Student: How does a small helical protein grip a site where greasy side chains lie among charged groups and exposed backbone? Covering the first is favorable, but burying the others without partners costs energy. The target is a DUF2505 domain-containing protein from Corynebacterium, and the binder is a three-helix minibinder of 63 residues.

Target sequence: MAQTKRISRTLDLPIDRIWEIVTSEVFLTTTEKMVDAGNTEIENGSREVEADGKVRAHAEVVRAEDEEQGVPEMRTQQDSVITTVTGNPGEREFDLTSDLPLPGNIGKVQTHYHFVESAPDGASTKVETVVEVECKLPFVGKKLEDNVIENSEKTIDNSLERIRRFS

Starting binder: MSEEEREEERRYSPSARRLLRNFRRRIEEVDRSGSLSPEEREAMRRSYEIAKEALAEINRHPL

Predicted complex (target, then binder):
Amino acid sequence: MAQTKRISRTLDLPIDRIWEIVTSEVFLTTTEKMVDAGNTEIENGSREVEADGKVRAHAEVVRAEDEEQGVPEMRTQQDSVITTVTGNPGEREFDLTSDLPLPGNIGKVQTHYHFVESAPDGASTKVETVVEVECKLPFVGKKLEDNVIENSEKTIDNSLERIRRFS
Amino acid sequence: MSEEEREEERRYSPSARRLLRNFRRRIEEVDRSGSLSPEEREAMRRSYEIAKEALAEINRHPL
């Protein structure tokens, strides 16, 4: 059983600029300008633009070993799809969906961002985000889901700040 | 503070640390009381280890 949370924000950036940033090679295949990146890197990142204009990305996210602290290298993956809203070419909106599988095949976190031009002069963009989490882990799955939901505003705000850092 | 506590402070948010601490307490309570089968207690410990790994990763990805 999945839990969800809706988070609404506004970016003071034109939507075309946001599209350019979130579909870029550097944004999708590196950790450049990531908030609180620490020693996190992307290995074997890839970006593909499909015939219909949809952009797909895959990232192997690696947090390097911290020798001093005895923390092992950690690896996970994130898949992203960015697409215009269907049926309305030239509409001032688009979607970005990211999928983050949880270790042990116990579930996933999916984040859906909906970007919509929000001001008549085109200077602002509304961001409507839905975070969905499902964890099938016995004994603690619900509490882990609660934790993801509880921290989701900060996670989303960090992602939006990264976008701002490219602007 | 213990070395384990220092590691947790570096790896986990405050809310994740509370979750892990509460889960550890529950495991200890079950071990003390004997209220679950040995198989269930082992499953509980496995779930704890997987939760630790998941919580270290979830809130630190690019998107």
């Amino acid at each position: 059983m999945a839990q969800t949370k809706r988070i609404s924000r506004t970016l003071d950036l034109p939507i075309d600029r946001i599209w350019e940033i979130v579909t870029s090679e550097v944004f999708l295949t590196t950790t450049e300008k990531m908030v609180d990146a620490g020693n996190t890197e992307i290995e074997n990142g890839s970006r593909e633009v499909e015939a219909d204009g949809k952009v797909r990305a895959h990232a192997e996210v690696v947090r390097a070993e911290d020798e001093e602290q005895g923390v092992p290298e950690m690896r996970t993956q994130q898949d992203s799809v960015i697409t215009t809203v269907t049926g309305n070419p030239g509409e001032r909106e688009f979607d970005l969906t990211s999928d983050l599988p949880l270790p042990g095949n116990i579930g996933k976190v999916q984040t859906h961002y909906h970007f919509v031009e929000s001001a008549p002069d085109g200077a602002s963009t509304k961001v409507e985000t839905v975070v969905e989490v499902e964890c099938k882990l016995p004994f603690v799955g619900k509490k882990l889901e609660d934790n993801v939901i509880e921290n989701s505003e900060k996670t989303i705000d960090n992602s939006l700040e990264r976008i701002r850092r490219f602007s | 503070m213990s070395e384990e506590e220092r590691e947790e402070e570096r790896r986990y948010s405050p809310s994740a640390r509370r979750l892990l601490r509460n889960f550890r307490r529950r495991i200890e309570e079950v071990d003390r009381s004997g209220s679950l089968s040995p198989e269930e207690r082992e499953a509980m410990r496995r779930s704890y280890e997987i939760a630790k790994e998941a919580l270290a990763e979830i809130n630190r990805h690019p998107l």

Tutor: Every structure and every change in binding here is a prediction, with no measurement behind it. Initially, binder helices 2 and 3 meet target L137, F139 and V140, and helix 3 continues past target L102 and P103. Each variant makes substitutions in the baseline, the best binder so far.

Student: What does A16L+L19H+E53M+L55H do?

Tutor: It is predicted to weaken binding greatly. In the baseline, L19 on helix 2 rests against target K143 and A16 grazes target N147, while E53 and L55 on helix 3 meet target P103 and N147. The variant has no reliable placement. Trading leucines for polar histidines may be costly, but the substitutions cannot be separated.

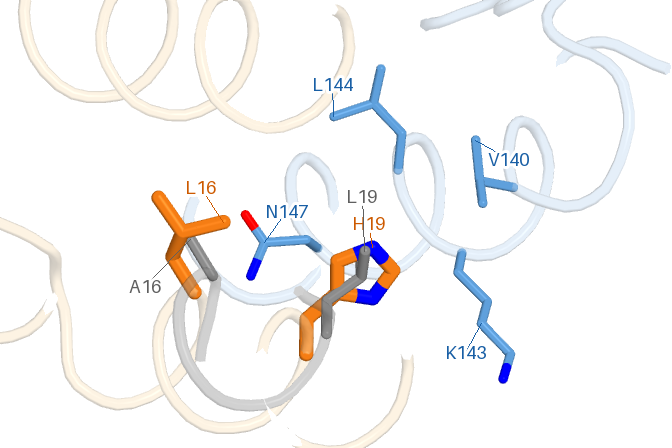
L19H and A16L near target V140, K143, L144 and N147, with old side chains gray, new ones orange and target residues blue. Each close-up shows one of several predicted models, with close polar atoms joined by dashes; the text follows the consensus of the predictions, so the two can differ.

Student: And R10K+A43L?

Tutor: Computed binding stays about level, so the baseline stands. On helix 1, lysine keeps arginine's hydrogen bond to target Q69. On helix 3, leucine reaches target P138 and F139 better than alanine, while binder R11 loses target V71.

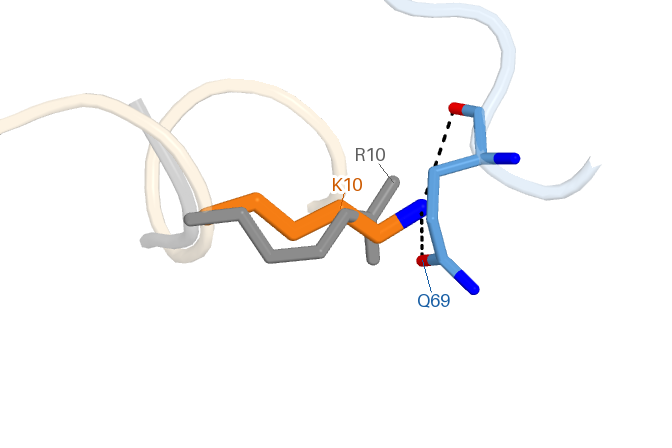
R10K beside target Q69.

Student: What about L19T+E53K+N59S+L63R?

Tutor: That is expected to hurt. The shorter T19 gives up target K143, K53 still meets target P103, and S59 loses asparagine's faint contacts. At the binder's tail, R63 keeps a backbone hydrogen bond to target Q78 but loses leucine's contact with target F27 and L96. Reduced nonpolar contact may contribute, though no single substitution can be blamed.

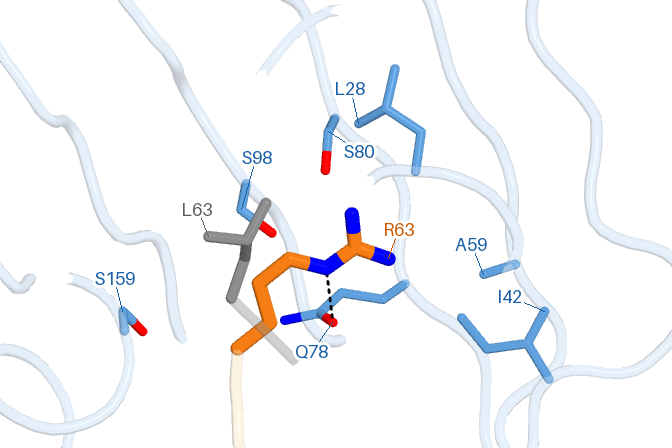
L63R among target L28, I42, Q78, S98 and S159.

Student: How does F23Y+L55E fare?

Tutor: Computed binding goes down sharply, and no dependable complex emerges. Binder F23, on helix 2, normally lies against target F139 and V140, and L55 against target N147. Adding a hydroxyl and a charge plausibly makes these surfaces harder to bury.

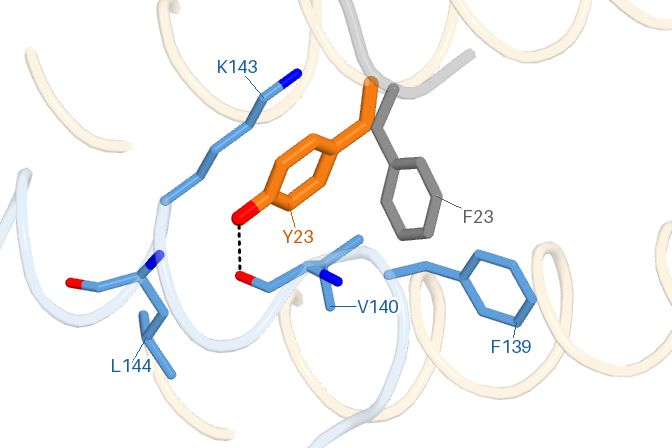
F23Y near target F139, V140, K143 and L144.

Student: What happens with R10T alone?

Tutor: Predicted binding is essentially unchanged. Threonine only brushes target Q69 and V71, so the hydrogen bond that arginine makes to target Q69 appears dispensable.

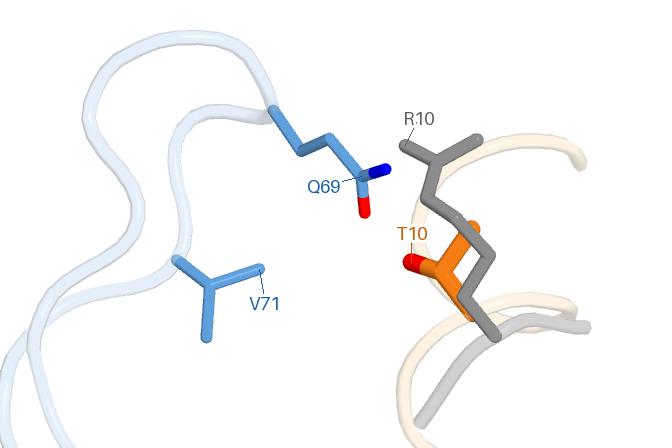
R10T beside target Q69 and V71.

Student: And R11K+A51Q?

Tutor: The pair is predicted to diminish binding severely, leaving no trustworthy arrangement. In the baseline, R11 on helix 1 touches target V71, and A51 on helix 3 sits just within reach of target L137, V140 and L144. I suspect the polar glutamine facing that greasy patch, although it is not tested alone.

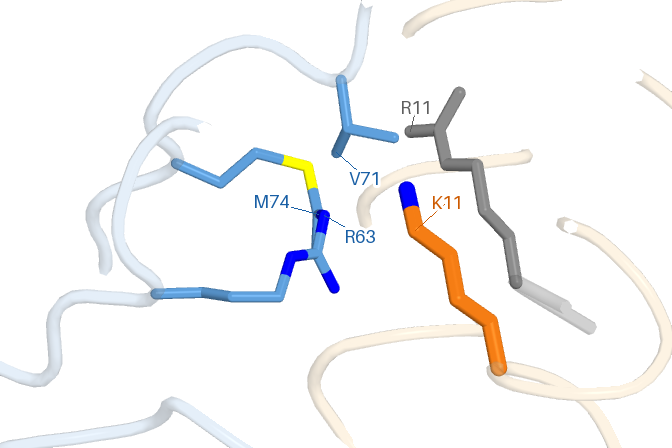
R11K near target R63, V71 and M74.

Student: What comes of A43G+I50L+A51I+E53K?

Tutor: Computed binding goes down. I51 now presses against target L137, V140 and L144, L50 trades target L137 for P103, and K53 stays on target P103. But G43 loses its slight touch on target F139, binder F23 and M44 leave that ring too, and binder S47 loses its hydrogen bond to the target P138 backbone. Bulk at 51 may push this loop away, or glycine may loosen helix 3.

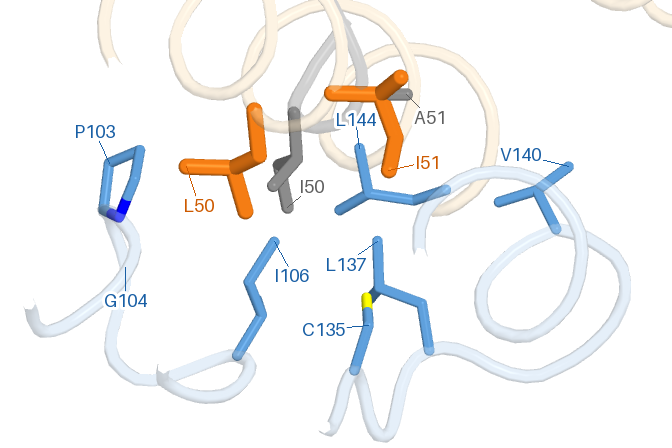
I50L and A51I near target P103, I106, L137, V140 and L144.

Student: What about E57A?

Tutor: It is predicted to strengthen binding, and it becomes the baseline. Late in helix 3, glutamate lies against target M74, whereas alanine meets target T76, and neighboring I58 gains target V109. Some contacts go, including the hydrogen bond from the binder's A56 backbone to target R63. Alanine favors helices and may spare the cost of partly burying a charge.

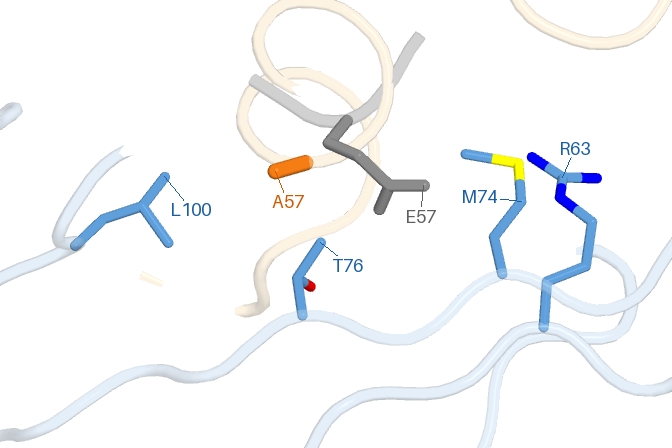
E57A among target R63, M74, T76 and L100.

Student: What does E40D do on top of that?

Tutor: It makes little predicted difference and is not kept. Either acid at this helix 3 position only skims target F139, and a new contact between binder L19 and target N147 brings no evident benefit.

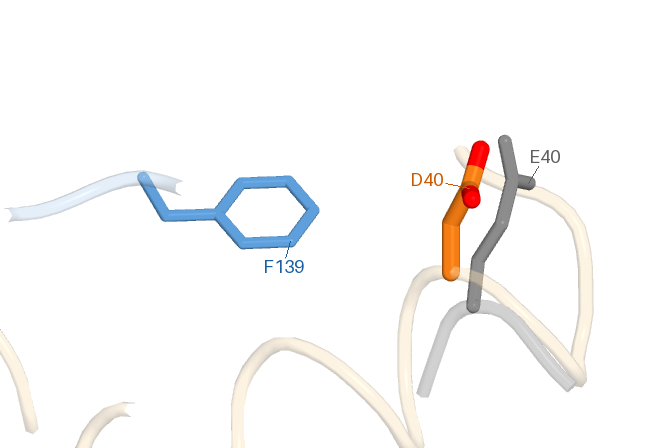
E40D beside target F139.

Student: And A51F+A54W?

Tutor: That is expected to hurt badly. These helix 3 alanines face the target, A51 near its L137, V140 and L144, and A54 against its P103. The variant has no credible docked structure to inspect, but there may simply be no room for large rings.

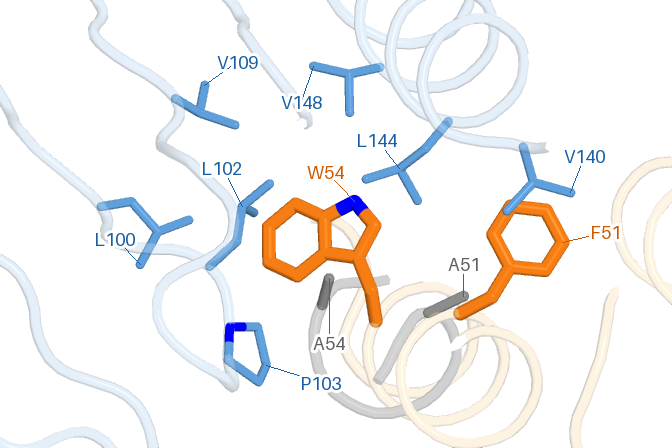
A54W and A51F near target L102, P103, V140 and L144.

Student: How about R11I+E40V+A54R+R60Q?

Tutor: Computed binding drops steeply. I11 loses arginine's contact with target M74, V40 settles on target F139, and Q60 replaces a repulsion from target R63 with a hydrogen bond to target T40. R54 reaches target L102 as well as P103, but binder I50 loses target I106 and E53 loses target P103. A long, charged residue at 54 may disturb its neighbors enough to outweigh the gains.

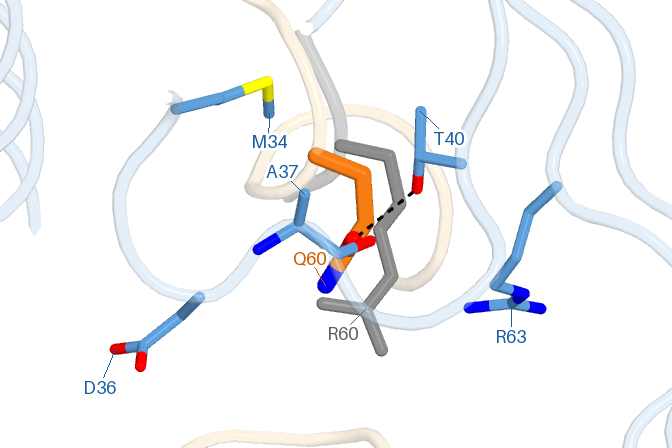
R60Q near target M34, D36, T40 and R63.

Student: What does A16M+A54L give?

Tutor: It is predicted to weaken binding greatly. M16, like alanine, hardly reaches the target. L54 adds target L102 and L144, yet binder I50 and E53 lose the same contacts as with R54, and I58 loses target L102. Since leucine is uncharged, size at 54 looks like the shared problem, though other substitutions always accompany it.

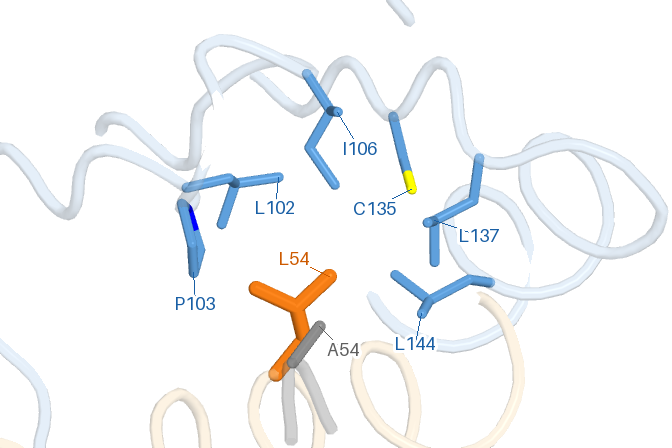
A54L among target L102, P103, I106 and L144.

Student: And F23R by itself?

Tutor: Predicted binding falls a long way, with no convincing placement of the binder. This time the cause is isolated. Phenylalanine offers target F139 and V140 a flat, nonpolar surface, which charged arginine presumably cannot replace.

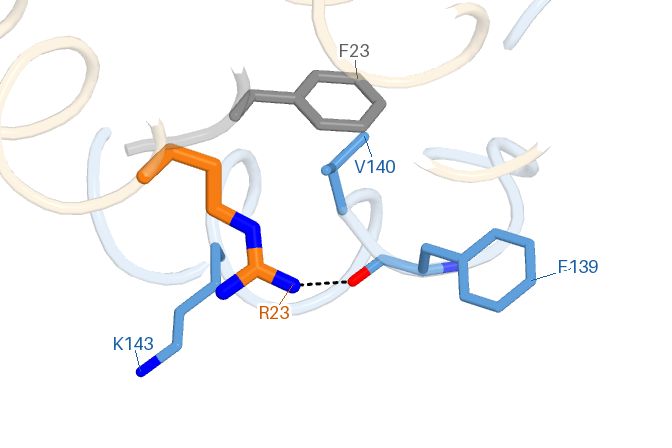
R23 replacing F23 (F23R) near target F139, V140 and K143.

Student: What about R26E+L63Q?

Tutor: It is predicted to boost binding, and both substitutions join the baseline. On helix 2, R26 donates a hydrogen bond to the target F139 backbone, while E26 has no persistent partner here. At the tail, glutamine leaves target F27 and lightly touches target Q78, S98 and S159. Binder L19 gains target N147, but these contacts do not really explain the improvement. An acid may suit the nearby target K143 better.

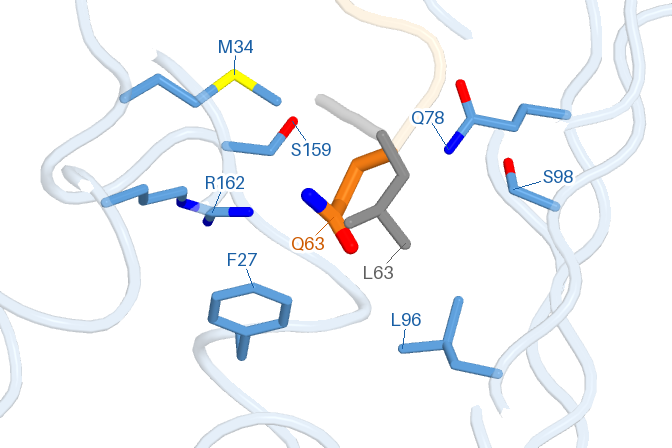
L63Q among target F27, Q78, S98 and S159.

Student: What does L55P do?

Tutor: It is expected to hurt a great deal. L55 now lies against target L144, whereas proline meets target Q77 and D79 as the binder shifts. Binder F23 loses target F139, and I58 loses target L102 and V109. Proline lacks the backbone NH that a helix needs, so it probably distorts helix 3.

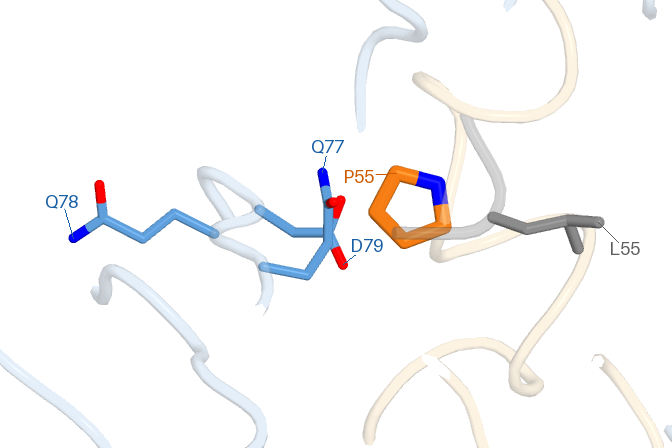
L55P near target Q77, Q78 and D79, with the old binder laid onto the new pose.

Student: And E5D+S47E+E53A+L55F?

Tutor: Computed binding hardly moves, so none is kept. On helix 3, S47 hydrogen-bonds to the target P138 backbone; glutamate instead lies along target L137, P138 and F139 and hydrogen-bonds to the backbone of target F139 and V140. Binder position 5 stays out of contact, A53 retains target P103, and F55 adds target N147, while I58 loses target V148. Gains and losses may cancel.

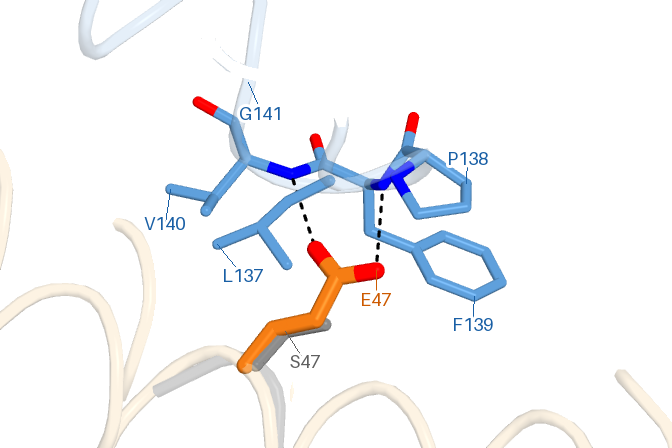
S47E beside target L137, P138, F139, V140 and G141.

Student: What about E7R+E42A+S47E+I50L?

Tutor: That is predicted to strengthen binding, and it becomes the baseline. E47 again bonds to the backbone of target F139 and V140, whose NH groups suit a carboxylate. L50 keeps isoleucine's contacts with target I106 and L137. E7R removes an acid near target D66 without forming a lasting contact, and position 42 stays off the interface. Binder E40 and A51 also close on target F139 and V140, respectively. A better grip on the loop and less repulsion are both plausible, but neither is isolated.

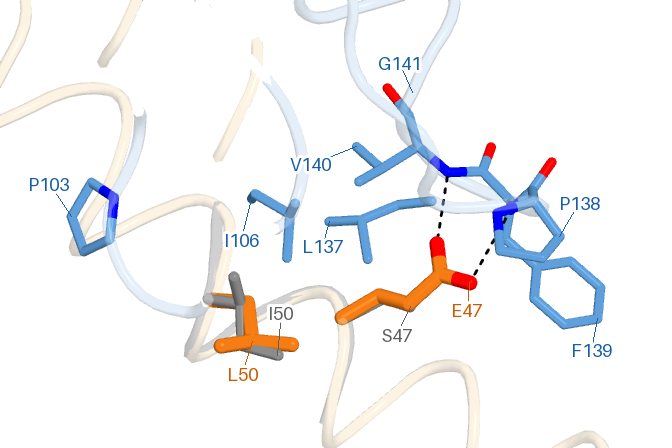
S47E and I50L near target I106, L137, P138, F139 and V140.

Student: Which design is best overall?

Tutor: That one, carrying E7R+R26E+E42A+S47E+I50L+E57A+L63Q. Its predicted binding is far stronger than the starting binder's, and its confidently modelled interface includes a salt bridge from binder E26 to target K143.

Final binder: MSEEERREERRYSPSARRLLRNFRREIEEVDRSGSLSPEERAAMRREYELAKEALAAINRHPQ

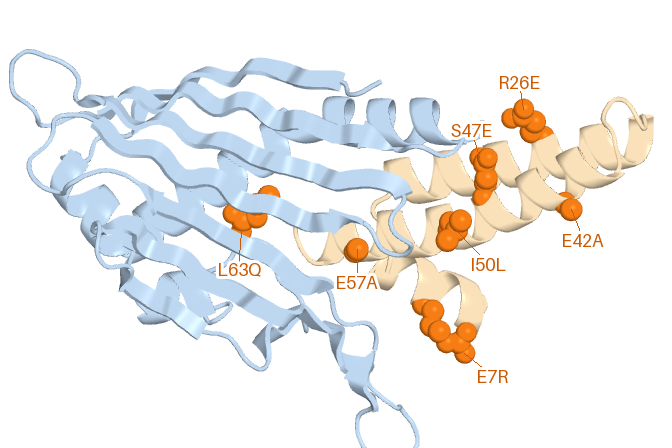
The final complex, with the target pale blue, the binder pale orange and side chains that differ from the start as orange spheres.

Student: So what does this target want from a binder?

Tutor: The predictions favor a nonpolar face with well-placed polar partners. Binder F23 and M44 cover target F139, leucine or isoleucine at 50 meets target I106 and L137, L55 meets target L144, and I58 meets target L102 and V109. Binder L19 lies along target K143 and N147. Around these, the best model uses S15 to hydrogen-bond to target N147 and N151, E47 for the loop backbone and E26 for target K143, although neither glutamate is tested alone.

They also favor alanine at binder positions 51, 54 and 57, with the most direct evidence at 57, while position 10 is tolerant. They argue against arginine at 23, proline at 55 and, less certainly, polar residues at 55 or added bulk at 51 and 54, where a larger side chain can gain contacts while its neighbors lose theirs.